Client: The target has a proline at the start of a helix, within a short stretch bounded by two cysteines. What does a binder need to sit against it and the surface around it?

The target, an alkyl hydroperoxide reductase subunit C/thiol specific antioxidant domain-containing protein from Actinomycetota: MPESTLSTDPFTLDVSSWLNSAPISIESLRGRVVVIEAFQMLCPGCISHGLPLAQRIHRTFDRDEVVVLGLHTVFEHHAVMGCDALEVFLSEYRIEFPVAIDRPIPGQAIPATMQRYGLRGTPSMLIIDRDGYLRDIAFGTVDELALGAYLGRLLAEPAAELVRAPAESVASDSAFCDIGGNCT

The starting minibinder: QPPRYDPEYASSEEQREILKEMIEYQREYFQKKIRGAKNPGERARLEEYLEQYQRFLDRLLERVFQ

Predicted complex (target, then binder):
């Protein structure tokens, strides 16, 4: 099966700046399910569905289990959706979770993260598992109950370390290097 | 490569025209949803979204696109 929609590589954001937080790497969120709402501040579906759903997730789940991020993915009307406008939007709509700006690519409408993952438009919700892999991209309207159940299943999945449990004997092998495993 | 995708590319007049078009599009979107609302609770929620949108537009015009 081609991996045209989902990759075997860990998910990464390619963004130009952050609002509501210092910069965040997806790698720093390992152990938590990450929900990314890709939106445009002038997209009616984002305003009436995608962002309210993202905010509900943010308020419903413990931050130690689920992290919500916004991704301002501007692919049209670029001249009126700059950072200054986005700041006004986030304040007016009381978006408190971190928001990244998808990195514009000179000479083309489609920004970097949208291009890399083939997002079809906004709203799009990207679900990243606790091991950092993209599991789903939902374009448009998302059913809240189905999403909640799905997030619950992802949280219940065994960690990659459980698959490696017999390899505990291996931890000493790499310690080979030193007690901390630091072989630099 | 043309700088059309750079927010600083468009003149103030072009920015206002784009915004005007998006404002009308969004207003029509919410008004259509409100007319089709399934129950009073849904209608009230949609009306709140439209009201919020109007506040956002006022702030946007005041602080960004003067």

Consultant: That proline is the target's P44. The binder's first helix lies across it and the loop from H77 to V80, while its second helix meets the target helix running from D84 to Y93. All structures and binding outcomes here are predictions, with no measured affinities behind them.

Client: What do Q1N and F56Y do to the binder?

Consultant: They are predicted to weaken binding. Position 1 has no lasting hold on the target either way. In the second helix, Y56 meets the target's V88, F89, E92 and Y93, just as F56 does. The contacts don't explain the loss, though a hydroxyl may be awkward in this largely nonpolar patch.

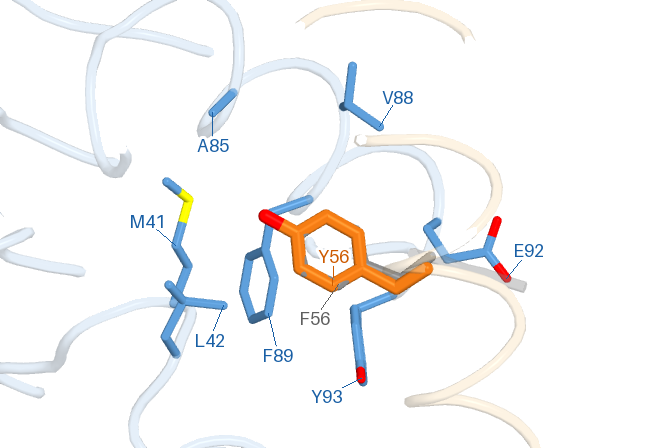
F56Y near the target's V88, F89, E92 and Y93, with the old side chain gray, the new one orange and target residues blue. Only one of the repeated predictions is pictured each time, with dashes for its possible hydrogen bonds; the text counts only contacts that most of the models share.

Client: Back on the starting design, how about P7N with M22A?

Consultant: Predicted binding stays about level, and neither is kept. In the binder's opening loop, N7 gives up proline's faint touch on the target's H78. In the first helix, M22 rests against the target's L42 and H77, whereas alanine only grazes L42. The binder's L19 picks up the target's V80, which may compensate.

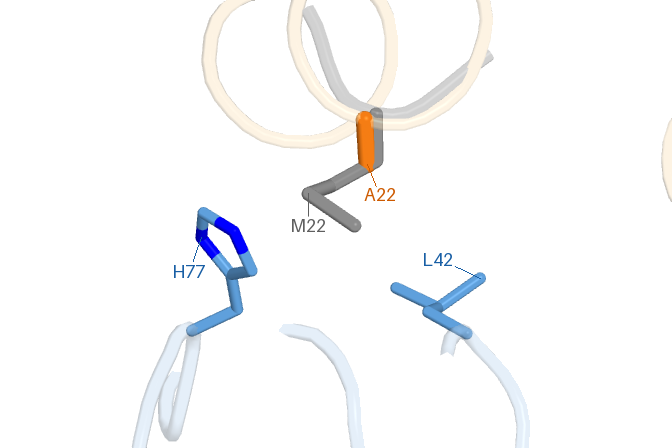
M22A beside the target's L42 and H77.

Client: And Y5F with F30L?

Consultant: This design is predicted to weaken binding. The binder's Y5 lies against the target's H78, but phenylalanine, lacking the hydroxyl, finds no stable partner. In the first helix, leucine only brushes the target's S48, which F30 leans on. Either swap could be responsible.

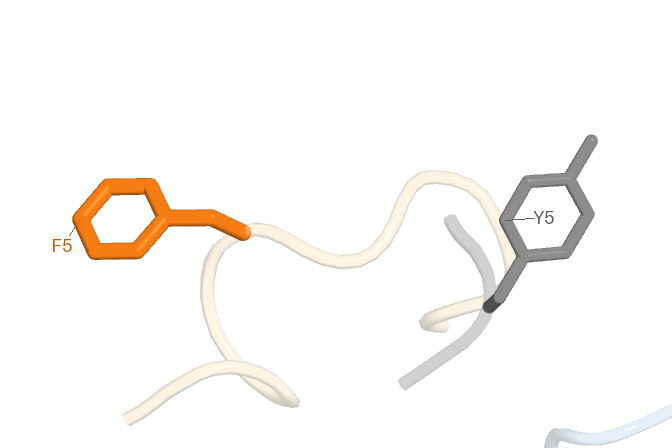
Y5F, with the old binder overlaid on the new pose and no target residue near enough to draw.

Client: What about R59N and F65M?

Consultant: Together they are predicted to weaken binding sharply. Binder position 59, in the second helix, skims the target's V88 and E92 before and after, but loses its positive charge near that glutamate. At the binder's tail, methionine largely lets go of the target's V80, which the F65 ring covers. The binder's Q15 also loses its hydrogen bond to the target's A79 backbone, so the damage may extend beyond the swapped positions.

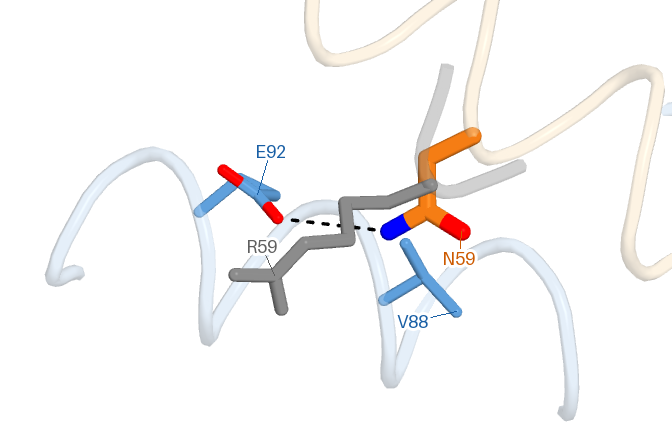
R59N near the target's V88 and E92.

Client: Suppose we take Y5H and I18W.

Consultant: A large drop in binding is predicted. The binder's H5 meets the target's A109 in place of H78. In the first helix, I18 fits against the target's H77 and V80, while tryptophan holds neither. Its ring may be too bulky there, though the swaps can't be judged separately.

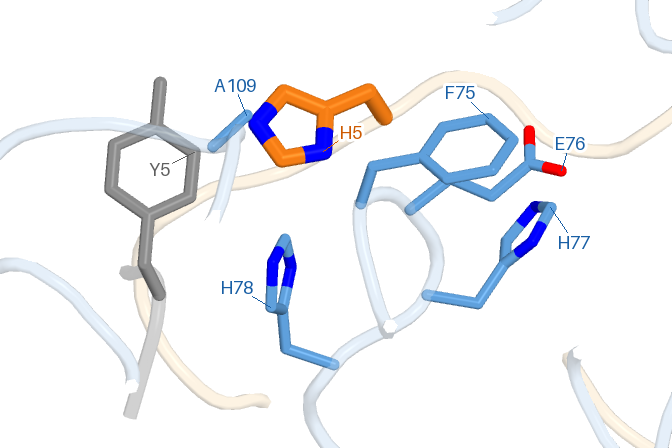
Y5H near the target's H77, H78 and A109, with the old binder overlaid on the new pose.

Client: How does the starting design respond to A10Y and L46Y?

Consultant: The pair is predicted to strengthen binding, making this the best design so far. In the opening loop, Y10 settles against the target's A79, which alanine hardly reaches, and the binder's P7 joins it. In the second helix, Y46 just reaches the target's S48, where leucine has no regular contact. Fuller cover of A79 plausibly helps, even as some first-helix contacts slip away.

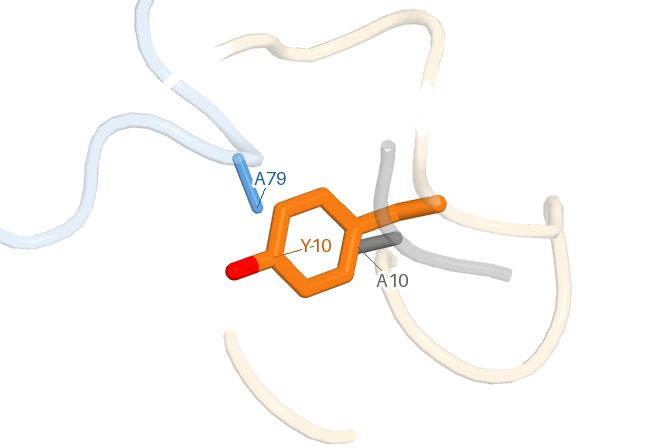
A10Y beside the target's A79.

Client: Keeping those tyrosines, what if we add Y29A and R63L?

Consultant: That is predicted to weaken binding. In the first helix, A29 still meets the target's P44, and position 63, in the second, only brushes the target's V88 either way. The contacts say little, but aromatic rings stack well on proline, and a methyl group probably makes a poor substitute.

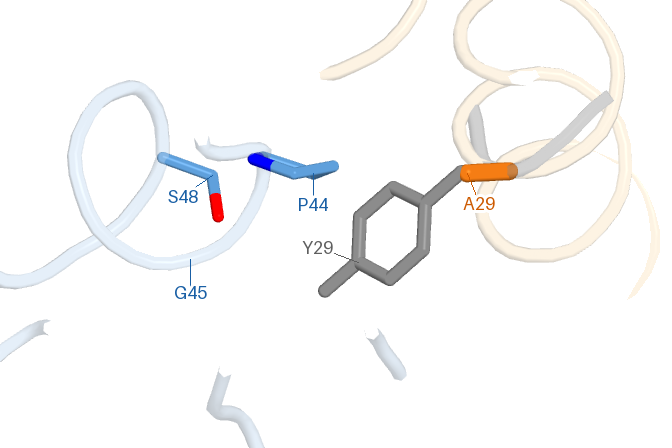
Y29A near the target's P44, G45 and S48.

Client: And Q26H with Y53I?

Consultant: These swaps are predicted to strengthen binding, and they join the two tyrosines in the best design so far. In the first helix, H26 preserves glutamine's hydrogen bond to the target's L42 backbone and its contact with P44, and also rests against L42. In the second, I53 keeps tyrosine's contact with the target's I47 and gains a hydrogen bond from its own backbone to the target's Y93. Both may let the helices seat more closely, so neither gets sole credit.

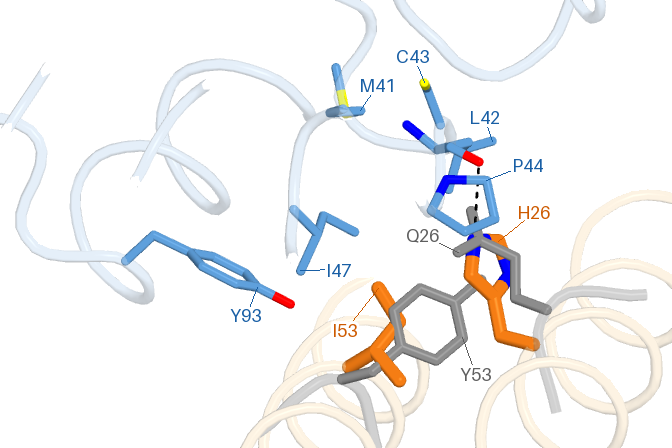
Q26H and Y53I among the target's L42, P44, I47 and Y93.

Client: On that design, what comes of L57I and V64H?

Consultant: Little changes in predicted binding, so both are dropped. Both sit in the second helix. I57 makes fuller contact than leucine with the target's L42, and H64 meets the target's V88 where valine meets D84. The binder's F65 leaves the target's V80 and A85, so gains and losses may cancel.

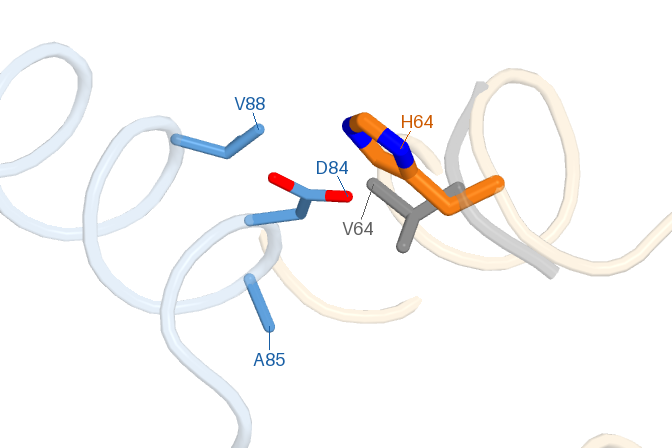
V64H near the target's D84, A85 and V88.

Client: What about Q52K and F56N?

Consultant: They are predicted to weaken binding. In the second helix, K52 stays against the target's Y93 but lacks glutamine's hydrogen bond to the E92 backbone. N56 retains the target's E92 and Y93 while abandoning M41, V88 and F89. A small polar amide is probably ill suited to that greasy patch, though the lost hydrogen bond could matter too.

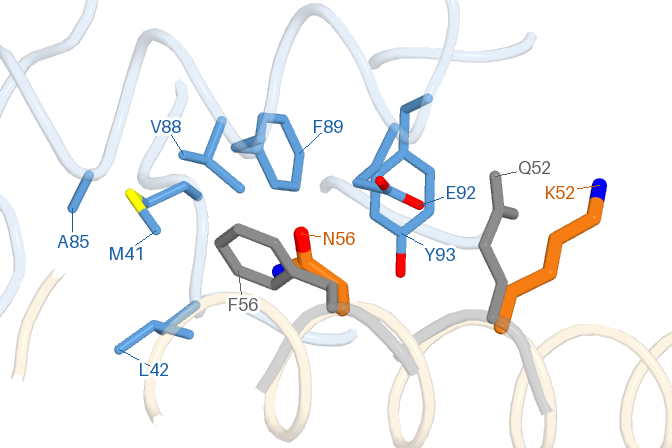
F56N and Q52K near the target's M41, V88, F89, E92 and Y93.

Client: How do R4K and R55M fare?

Consultant: Binding is predicted to be much the same, and neither carries forward. In the opening loop, K4 grazes the target's H78, where arginine has no steady partner. In the second helix, methionine forfeits R55's salt bridge and all regular contact with the target's E92. That bridge seems dispensable, perhaps because it is exposed to water and the binder's R59 also pairs with E92.

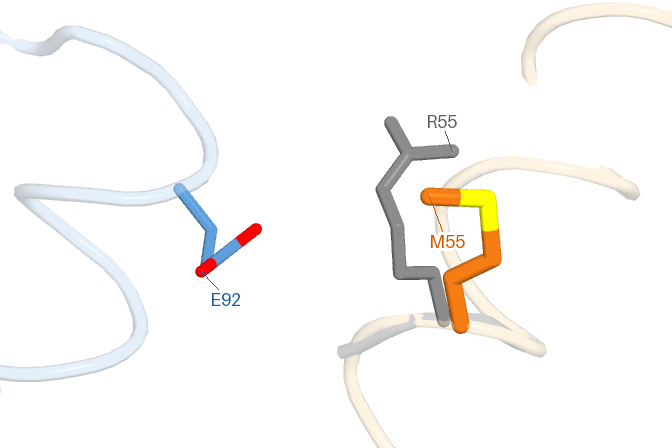
R55M beside the target's E92.

Client: And Q15R with L19P, both in the first helix?

Consultant: This design is predicted to weaken binding greatly. The binder's Q15 hydrogen-bonds to the target's A79 backbone and nestles against A79 and V80; arginine loses the bond and only skims both. P19 still meets V80, as leucine does, but proline lacks the backbone hydrogen a helix needs and may distort it.

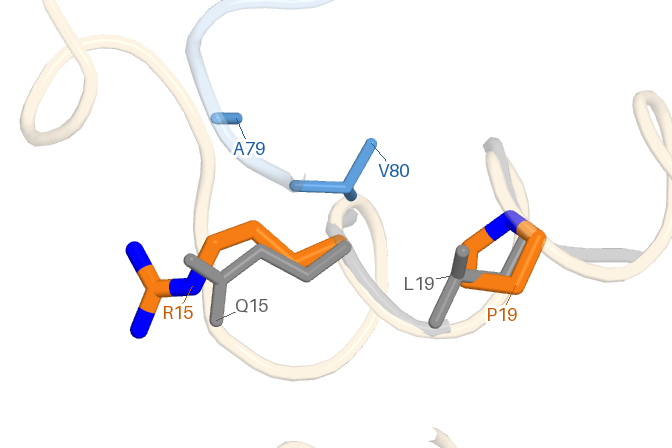
Q15R and L19P beside the target's A79 and V80.

Client: What happens with Y25I and V64F?

Consultant: Weaker binding is predicted. In the first helix, isoleucine loses Y25's hold on the target's P44. F64 hardly reaches the target's D84, which valine touches, and the binder's F65 slips off the target's V80 and A85. The design with V64H tolerates similar losses at the tail, which casts suspicion on the missing ring at 25 without proving it.

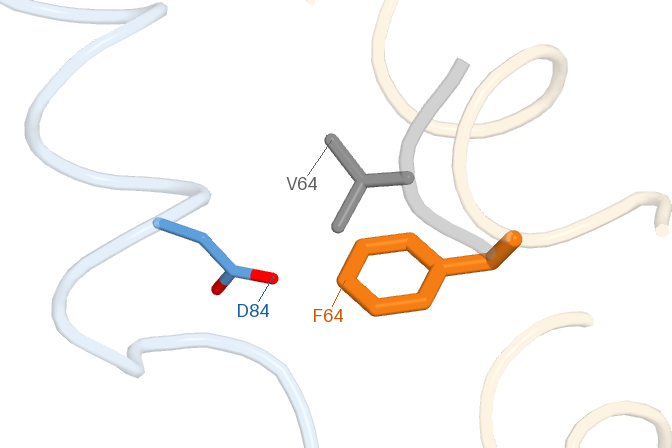
V64F near the target's D84, with the old binder overlaid on the new pose.

Client: What if R4K is paired with F30S?

Consultant: The prediction is essentially unchanged, so neither is adopted. The binder's K4 again grazes the target's H78. Serine gives up F30's contacts with the target's P44 and S48, so this ring appears optional. That hints that Y5F is the costlier partner of F30L earlier, although the surrounding design differs.

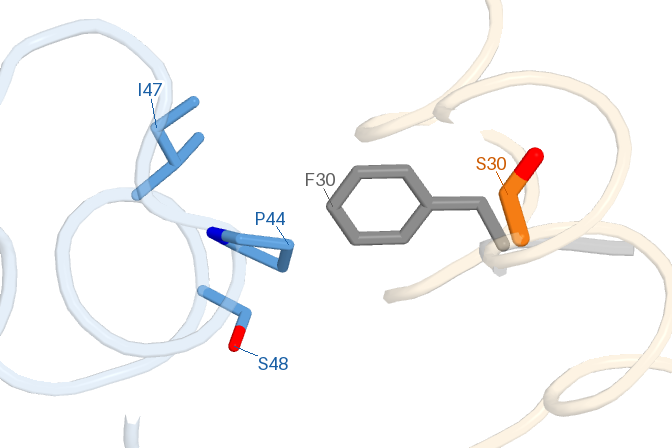
F30S near the target's P44, I47 and S48.

Client: And L19G with R59H?

Consultant: Predicted binding holds roughly steady, and the best design so far stands. The binder's G19 keeps only a trace of leucine's contact with the target's V80. H59 stays against the target's V88 and trades arginine's salt bridge to E92 for a hydrogen bond. Neither a large side chain at 19 nor arginine at 59 seems essential.

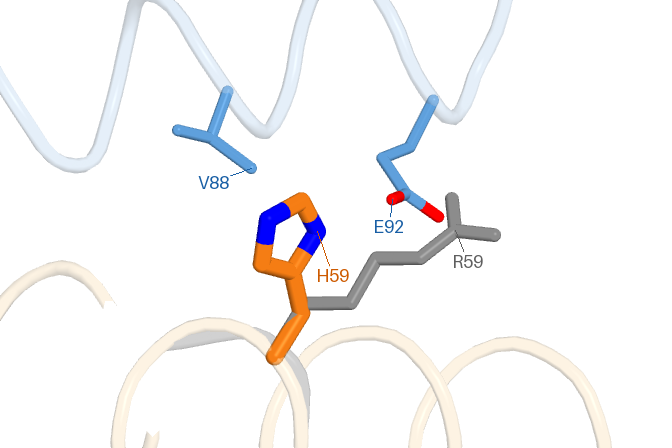
R59H beside the target's V88 and E92.

Client: Which design comes out best overall?

Consultant: The one carrying A10Y, L46Y, Q26H and Y53I, which together are predicted to strengthen binding greatly over the start, with a confidently modelled interface.

Its sequence: QPPRYDPEYYSSEEQREILKEMIEYHREYFQKKIRGAKNPGERARYEEYLEQIQRFLDRLLERVFQ

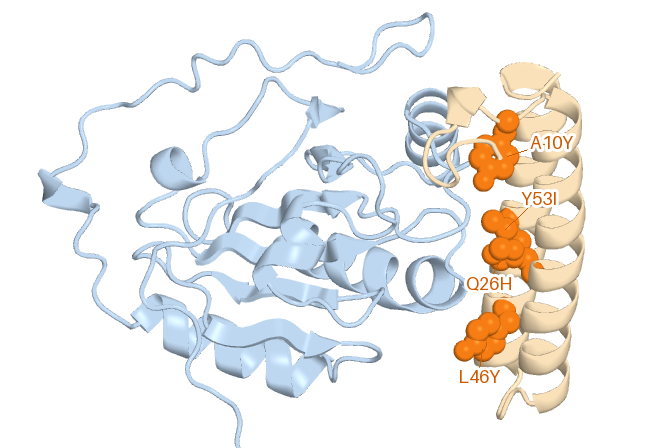
The whole final complex, with the target pale blue, the binder pale orange and side chains that differ from the start as orange spheres.

Client: So what does this target want from a binder?

Consultant: The predictions favor covering its nonpolar patches and hydrogen-bonding to its backbone, although paired swaps make each position's role an inference. Around the target's P44 and L42, they favor the binder's aromatic Y25 and Y29, with H26 bonding to the L42 backbone. Along the target's H78 to V80, they favor tyrosines at binder positions 5 and 10, a compact isoleucine at 18, and Q15 bonding to the A79 backbone.

In the second helix, they favor I53 against the target's I47, Q52 at the E92 backbone, and an unmodified phenylalanine at 56 among the target's M41, V88, F89 and Y93. Binder positions 4, 22, 30 and 55 look more forgiving, and the salt bridges to the target's E92 appear secondary. The predictions argue against stripping the rings at binder positions 25 and 29, placing polar groups at 56, crowding 18, putting proline inside the first helix, or giving up Q15's hydrogen bond.